Binder edits against a Parvibaculaceae PAS domain

A phenylalanine on a helix is the landmark of this site: three phenylalanines of the starting binder pack against it. It belongs to a PAS domain-containing protein from Parvibaculaceae, and the chain used here may be only one domain of that protein. PAS domains are widespread sensor modules. The binder is a 68-residue minibinder made of three helices.

Target sequence: MPDGKSKSDESTSTPARIKPVDALEQAQTKSALAFWQSNASQGSLPHAHLIDPAVLRELLPNIVLIDVIWPDGTLDDAAVPQDFRYRLIGGHSAETHDANLTGTLVSDLSGFGESYSEVMMGFYRSICAQKAPVAAGGTLAIIGKGYRDFEAIYLPFTETGEHVDRLMAAVVYL

Starting binder sequence: QSESDEREKALLKRFGLPFLRNLMRSPKMREMFSKMSDDEIVEYLAKFFNSDKPEVFREILRIYREQQ

Co-folded model of the target and the binder:
């Protein structure tokens, strides 16, 4: 995950250097984007049920799945996601950060810095508003491992056809 | 080179303005930014996006404030 898991370094560089999707360099991020594109139709978001571990087999260690939690009730055009929950964190991300945040709410990431949860909330909300892939790269300081460059692609999926209900990130640590 | 720069600036503007709007929905973030100068806010945003183009974030901040 681009969020870093370091408990002791609030100044860890962020992973959000936004770049065009056609500037992706890593095979895994390109494959994830291609999967999304092949399942998006006529300006519609791909359905989240298409995310199948058997289909994504070789990519799965690089995958992070995030559930989007919307407010209860009828949503108007100004509504934004209330929170996000990590549904699955692939082994490469868990090993790289020496932590597995599966099941954790983004609002509960207080241990990663004073504003970290708010920043990540804003980032994920912006992807949900864009309803399109977001490519990113950057450098992370990982305690005990030095600095790691990474490349990521964030891919929005829907359950209902009306808004983003799941985010899939493919992340490659370089 | 300048074409690539213009693409990157356009992308940052397109994503960065919604990001700032969503960030400012947090009372905690509004409180933090209220104690910062415009230069400090621009630097904060540029650091988050790991960007060497602070002029984009100054424009984003300007547009955000015009819409308030």
């Amino acid at each position: 995950m681009p969020d870093g898991k370091s408990k002791s370094d609030e100044s860890t560089s962020t992973p959000a250097r936004i770049k065009p999707v056609d500037a992706l360099e890593q095979a895994q991020t390109k494959s994830a984007l291609a999967f999304w594109q092949s399942n998006a139709s006529q300006g519609s978001l791909p359905h989240a049920h298409l995310i199948d571990p058997a289909v994504l087999r070789e990519l799965l260690p690089n995958i992070v799945l995030i559930d989007v939690i919307w407010p209860d009730g009828t949503l108007d055009d100004a509504a934004v996601p209330q929170d996000f929950r990590y549904r699955l964190i692939g082994g490469h991300s868990a090993e790289t950060h020496d932590a597995n945040l599966t099941g954790t709410l983004v609002s509960d990431l207080s241990g990663f810095g004073e504003s970290y949860s708010e920043v990540m909330m804003g980032f994920y909300r912006s992807i949900c508003a864009q309803k399109a892939p977001v490519a990113a790269g950057g450098t992370l300081a990982i305690i005990g491992k030095g600095y790691r460059d990474f490349e990521a692609i964030y891919l929005p999926f829907t359950e209902t056809g009306e808004h983003v209900d799941r985010l899939m990130a493919a992340v490659v640590y370089l | 080179q300048s074409e690539s720069d213009e693409r990157e600036k356009a992308l940052l503007k397109r994503f960065g303005l919604p990001f700032l709007r969503n960030l400012m929905r947090s009372p905690k973030m509004r409180e933090m930014f209220s104690k910062m100068s415009d230069d400090e806010i621009v630097e904060y945003l540029a650091k988050f996006f790991n960007s060497d183009k602070p002029e984009v974030f100054r424009e984003i901040l300007r547009i955000y404030r015009e819409q308030q």

The landmark is F123. Around it on the target lie a greasy strand residue, I18, and helix residues V119, G122 and S126. Charges ring the patch: D22, E114 and E118 are acidic, while R17, K19 and R125 are basic. In the starting pose, binder helix 1 supplies L11, F15, F19 and N22, helix 2 supplies K28 and M29, and helix 3 supplies Y44, F48 and F49. Each effect below rests on an interface score from a structure prediction model; poses and outcomes alike are computed, and none is measured. Each variant is compared with the current lead, which at first is the starting design.

The first variant carries L11K and F15I, both on helix 1. Under this pair, the predicted affinity of the binder moves sharply downward. In the current lead, L11 packs on target I18, K19 and P20, and F15 reaches I18, F123, S126, I127 and V134. In the variant, neither new side chain has a placement that can be trusted. A likely reason is that K11 brings a positive charge to a spot that holds greasy I18 and basic K19, but F15I also removes an aromatic ring, and the pair cannot be separated. The starting design stays the current lead.

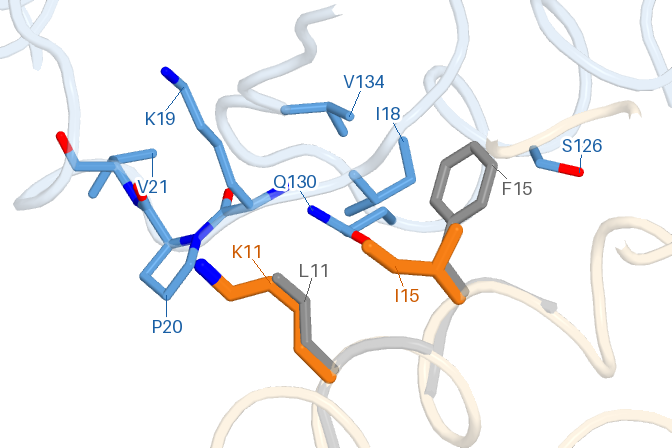
L11K and F15I laid onto the earlier design's pose, with the old side chains in gray, the new ones in orange and target residues I18, K19, P20, V21, S126, Q130 and V134 in blue. The close-ups each come from a single predicted structure, whose polar contacts are dashed; a bond that most other predictions lack is treated as absent in the text.

The next variant joins R7K and R25L, again on helix 1. Predicted affinity class for R7K with R25L: compromised. R7 packs on target P20 and forms a salt bridge with D22; K7 keeps the salt bridge but loses the packing. R25 packs on V80 with its charge close to target R125, and L25 keeps V80 while removing that like charge. Elsewhere, binder N50 moves from target R17 to P15. These contacts do not settle why the prediction drops. The current lead is unchanged.

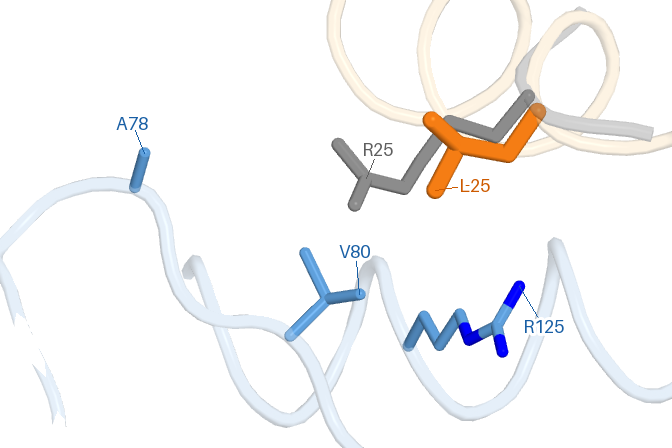
R25L beside target residues A78, V80 and R125.

S51P changes a loop residue after helix 3. So here's the deal with the S51P variant: it is predicted to bind the target about the same. S51 has no steady contact with the target, and P51 only grazes R17. The rest of the interface shifts a little. The backbones of R14 and F15 gain hydrogen bonds to target Q130 and S126, and P18 now packs on S126. In exchange, F19 loses its backbone hydrogen bond to S126, L23 loses V119 and M29 loses S115. The gains and losses may roughly cancel. The edit is not carried forward.

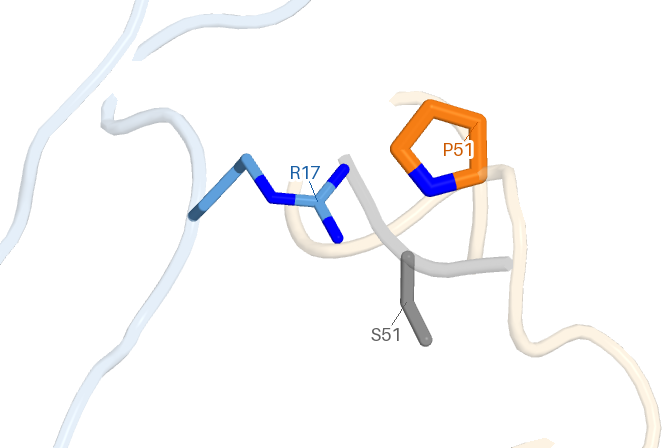
S51P beside target residue R17.

Here R25L returns, this time with K47R on helix 3. Under R25L and K47R, the affinity of this binder is not expected to move. L25 again keeps the packing on target V80. K47 makes only fleeting contact with S11 and T14, and R47 does no more than brush T14. Removing the like charge near R125 brings no visible benefit, perhaps because the contact with V80 is the part that counts. The current lead stays as it was.

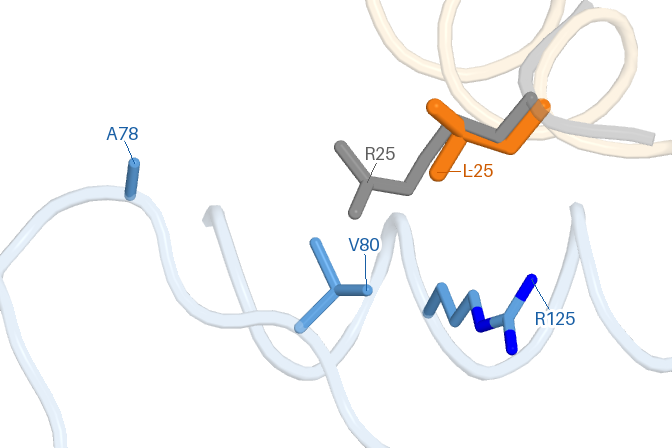
R25L beside target residues A78, V80 and R125.

F49W is a single edit on helix 3. Predicted affinity class for F49W: badly compromised. F49 packs on target I18, while W49 has no reliable position at the interface. Both side chains are aromatic, so the larger size of tryptophan is the likelier problem. F49 remains in the current lead.

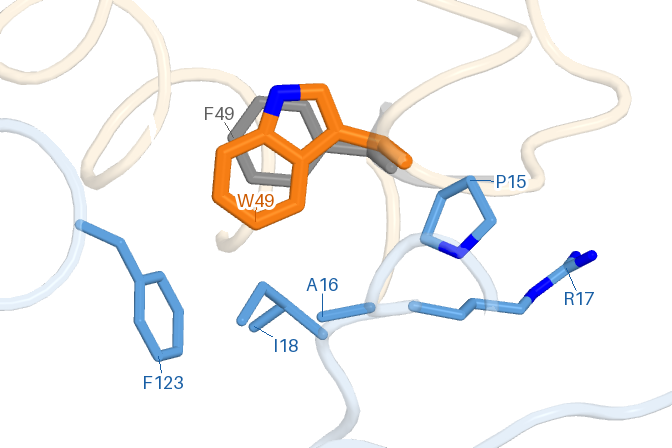
F49W beside target residues P15, A16, R17, I18 and F123.

The same position changes again, now as F49L together with M24L on helix 1. So here's the deal with the M24L, F49L variant: it is predicted to bind the target better. Position 24 has no steady target contact before or after. At 49, the packing of F49 on I18 gives way to a hydrogen bond between the backbones of L49 and I18. Binder D52 also gains a salt bridge with target R17. The smaller leucine may suit this spot, though the pair of edits is not separated. Both are carried forward, and this variant becomes the current lead.

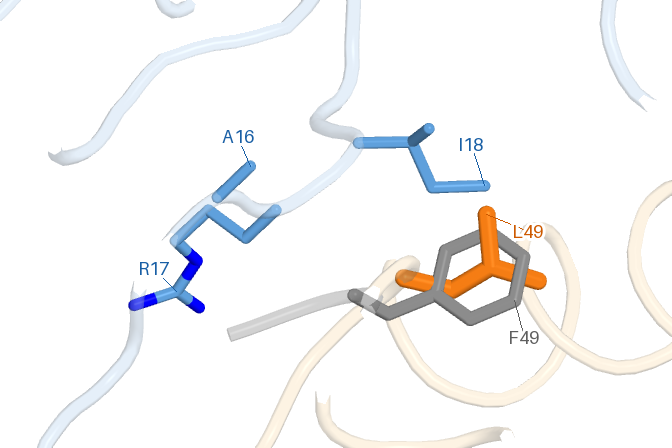
F49L beside target residues A16, R17 and I18.

F19W on helix 1 comes with N50K in the loop after helix 3. Under F19W and N50K, the predicted affinity of this binder moves far downward. F19 packs on target V119, G122 and F123, and its backbone hydrogen-bonds to S126. N50 packs on R17. The model offers no dependable placement for W19 or K50. The bulkier ring may not fit, or K50 may repel R17; the test cannot say which. Neither edit is kept.

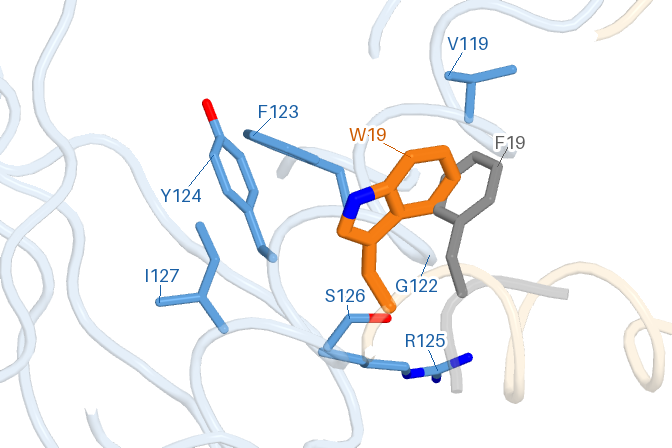
F19W laid onto the earlier design's pose, beside target residues V119, G122, F123, Y124, R125, S126 and I127.

M32K is a single edit on helix 2. Predicted affinity class for M32K: improved. M32 hardly meets the target, with only a passing touch on S115. K32 forms a salt bridge with E114. The opposite charges plausibly account for the gain, since a nearly idle side chain now has a partner. M32K is carried forward, and this variant is the current lead.

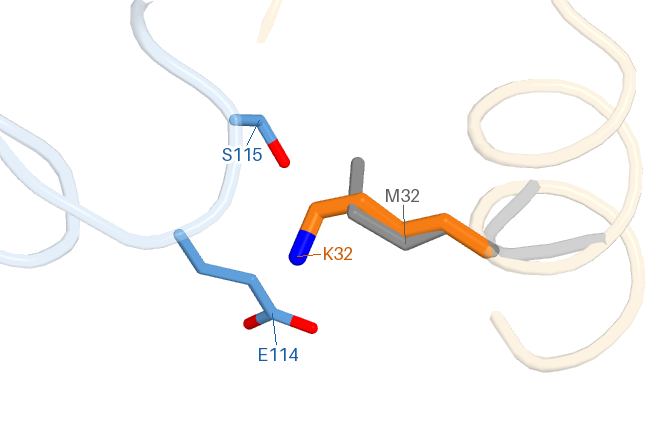
M32K beside target residues E114 and S115.

M29R, on helix 2, is paired with K47M on helix 3. So here's the deal with the M29R, K47M variant: it is predicted to bind the target far worse. M29 packs on target S115 and E118, and K47 only skims P15 and A16. Neither R29 nor M47 settles into a believable pose. Charge alone does not explain this, because an arginine near E118 could look favorable. Position 29 had more contact to lose, but the edits are not isolated. The current lead stands.

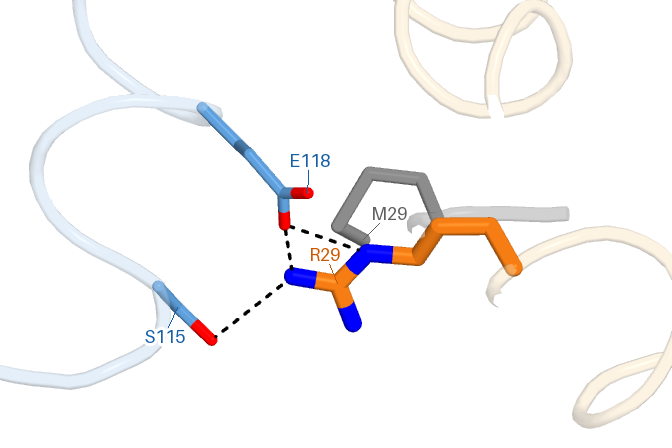
M29R beside target residues S115 and E118.

R7K comes back, now with Y44F on helix 3. Under R7K and Y44F, the affinity of this binder is not predicted to move. K7 keeps the salt bridge with target D22 but loses the packing on P20. Y44 packs on V119, and F44 packs on both S115 and V119. The edits conserve the positive charge at 7 and the aromatic ring at 44, which may be why little changes. The current lead is kept.

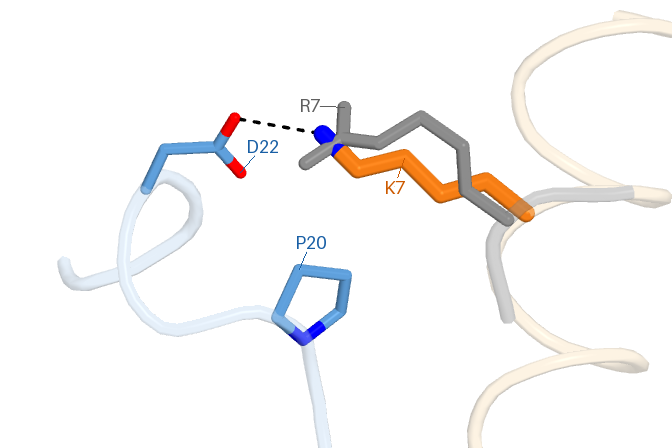
R7K beside target residues P20 and D22.

F48N and L49D are neighboring edits on helix 3. Predicted affinity class for F48N with L49D: severely compromised. F48 packs on target V119. L49 packs on F123 and shares a backbone-to-backbone hydrogen bond with I18. Neither N48 nor D49 is placed with any certainty. A polar and a charged side chain probably suit this greasy patch poorly, though the share of each is unknown. Neither edit is carried forward.

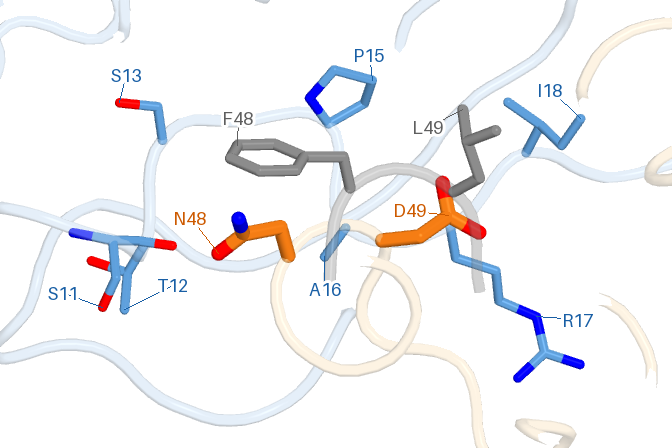
F48N and L49D laid onto the earlier design's pose, beside target residues S11, T12, S13, P15, A16, R17 and I18.

N22L on helix 1 is combined with K32L on helix 2. So here's the deal with the N22L, K32L variant: the prediction has it binding the target far worse. N22 packs on target G122 and R125 and hydrogen-bonds to S126, while K32 holds its salt bridge with E114. No trustworthy pose shows where either leucine goes. A leucine side chain can neither hydrogen-bond nor carry charge, so both polar links are probably lost. Which loss weighs more is not known. N22 and K32 stay.

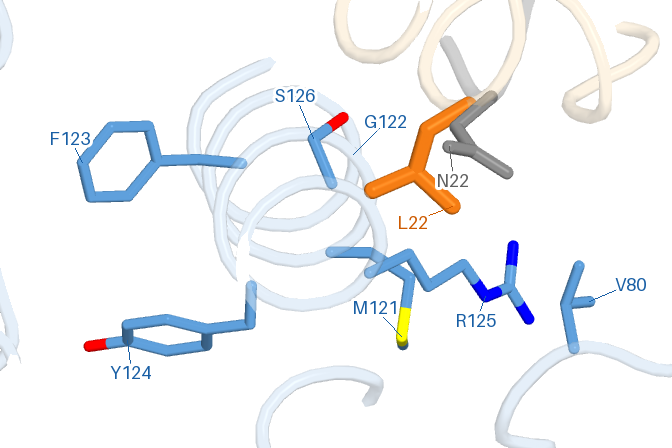
N22L laid onto the earlier design's pose, beside target residues V80, M121, G122, F123, Y124, R125 and S126.

F19N tests position 19 alone. Under F19N, the predicted affinity of this binder moves far downward. F19 packs on target V119, G122 and F123, with a backbone hydrogen bond to S126. N19 cannot be placed with confidence. Asparagine is small and polar, so it likely cannot replace the greasy aromatic surface against V119 and F123. F19 remains.

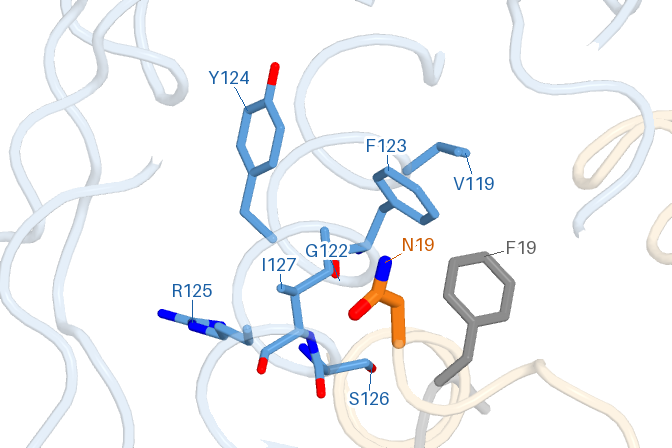
F19N laid onto the earlier design's pose, beside target residues V119, G122, F123, Y124, R125, S126 and I127.

K32R on helix 2 is joined by K47Y on helix 3. Predicted affinity class for K32R with K47Y: compromised. R32 trades the salt bridge with target E114 for a hydrogen bond to S115. Y47 turns a glancing touch on P15 and A16 into packing on P15. Elsewhere, F48 gains I142, L49 packs on I18 and S51 hydrogen-bonds to T14, while L12 loses I18. Losing the ionic pair with E114 may outweigh the gains, but the edits are not separated. The current lead is unchanged.

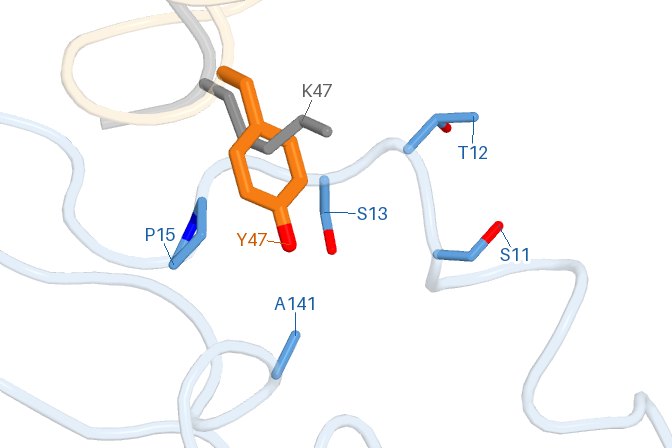
K47Y beside target residues S11, T12, S13, P15 and A141.

R7K appears once more, with P18L, both on helix 1. So here's the deal with the R7K, P18L variant: it is predicted to bind the target better. K7 this time keeps both the packing on target P20 and the salt bridge with D22. P18 only brushes S126, whereas L18 packs on S126 and Q130 and adds a backbone hydrogen bond to S126. F48 also gains I142 and L49 gains I18, while L12 loses I18. The new contacts at 18 are the likelier source of the gain, but P18L is not tested alone. Both edits are carried forward, and this variant becomes the current lead.

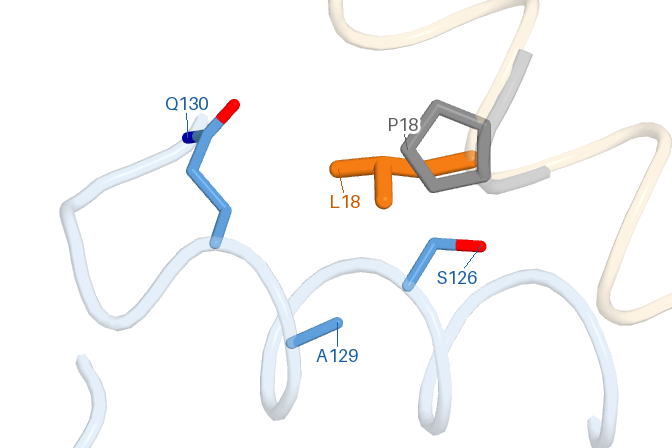
P18L beside target residues S126, A129 and Q130.

Y44F is now tried by itself on helix 3. Under Y44F, the predicted affinity of this binder does not move. Y44 lightly touches target S115 and V119, and F44 packs on both. L23 gains E118, while L18 loses its packing on S126. The tyrosine hydroxyl seems dispensable here. Y44 stays in the current lead.

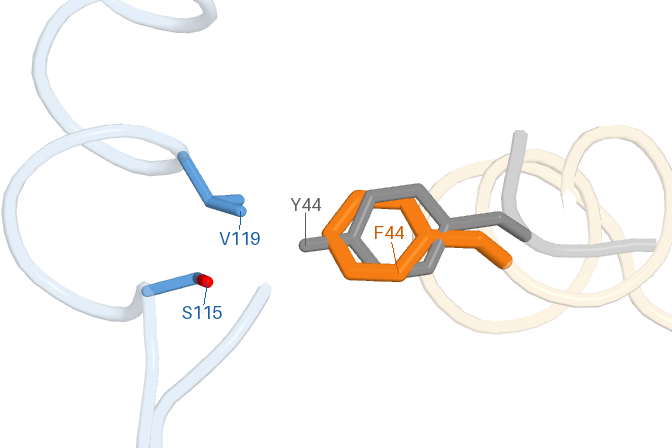
Y44F beside target residues S115 and V119.

L11V on helix 1 is paired with K47F on helix 3. Predicted affinity class for L11V with K47F: unaltered. L11 packs on target I18, K19 and P20, while the smaller V11 keeps only P20. F47 leaves its light touch on P15 and A16 and packs on A141, and E8 gains P20. The new contacts may offset those lost at 11. The edits are not carried forward.

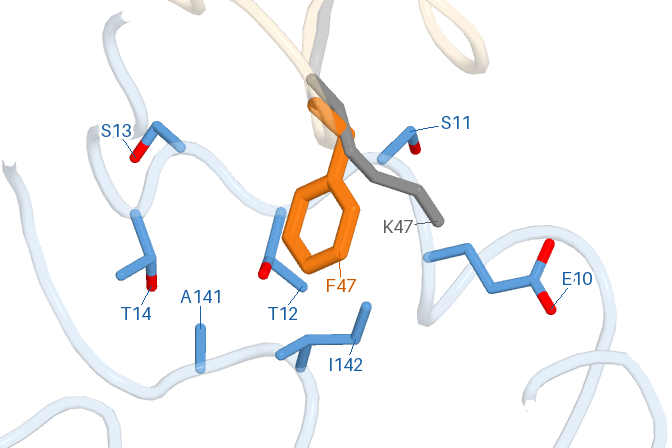
K47F beside target residues E10, S11, T12, S13, T14, A141 and I142.

The overall best is therefore the variant that added R7K and P18L to M24L, F49L and M32K. It is predicted to bind far better than the starting design, with a confidently modelled interface.

Final binder sequence: QSESDEKEKALLKRFGLLFLRNLLRSPKMREKFSKMSDDEIVEYLAKFLNSDKPEVFREILRIYREQQ

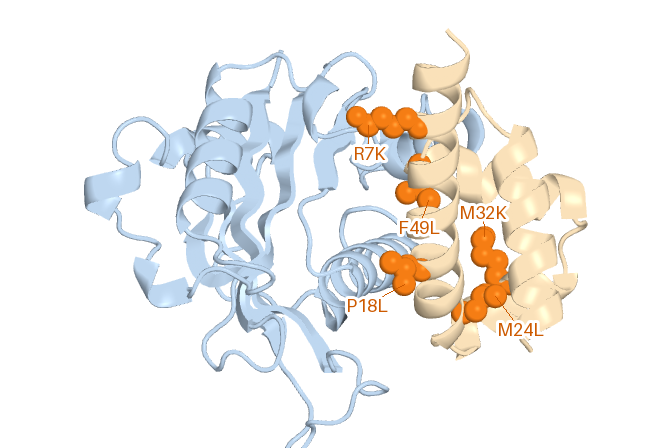
The whole final complex, with the target in pale blue, the binder in pale orange and the side chains that differ from the start as orange spheres.

What this target wants, as far as the predictions go, is a greasy core with well-placed polar links around it. Binder F19 carries much of the core against V119, G122 and F123: asparagine alone fails there, and tryptophan fails in company with N50K. F15 and F48 also look best left greasy and aromatic, though each was changed only alongside another edit. Position 49 favors leucine over tryptophan, and aspartate is a poor bet. Position 11 appears to tolerate valine but not lysine, again from paired edits. L18 is favored for its contacts with S126 and Q130.

At the rim, position 7 needs a positive charge for D22, and lysine serves. Position 32 favors lysine facing E114; leucine and arginine both fare worse there, though always with a second edit. N22 is best kept for S126, and M29 for S115 and E118, with the same caution. Positions 25, 44, 47 and 51 are more forgiving. The main things to avoid are charged or polar side chains in the greasy core, oversized rings at 49 and probably 19, and the loss of a polar link that already has its partner.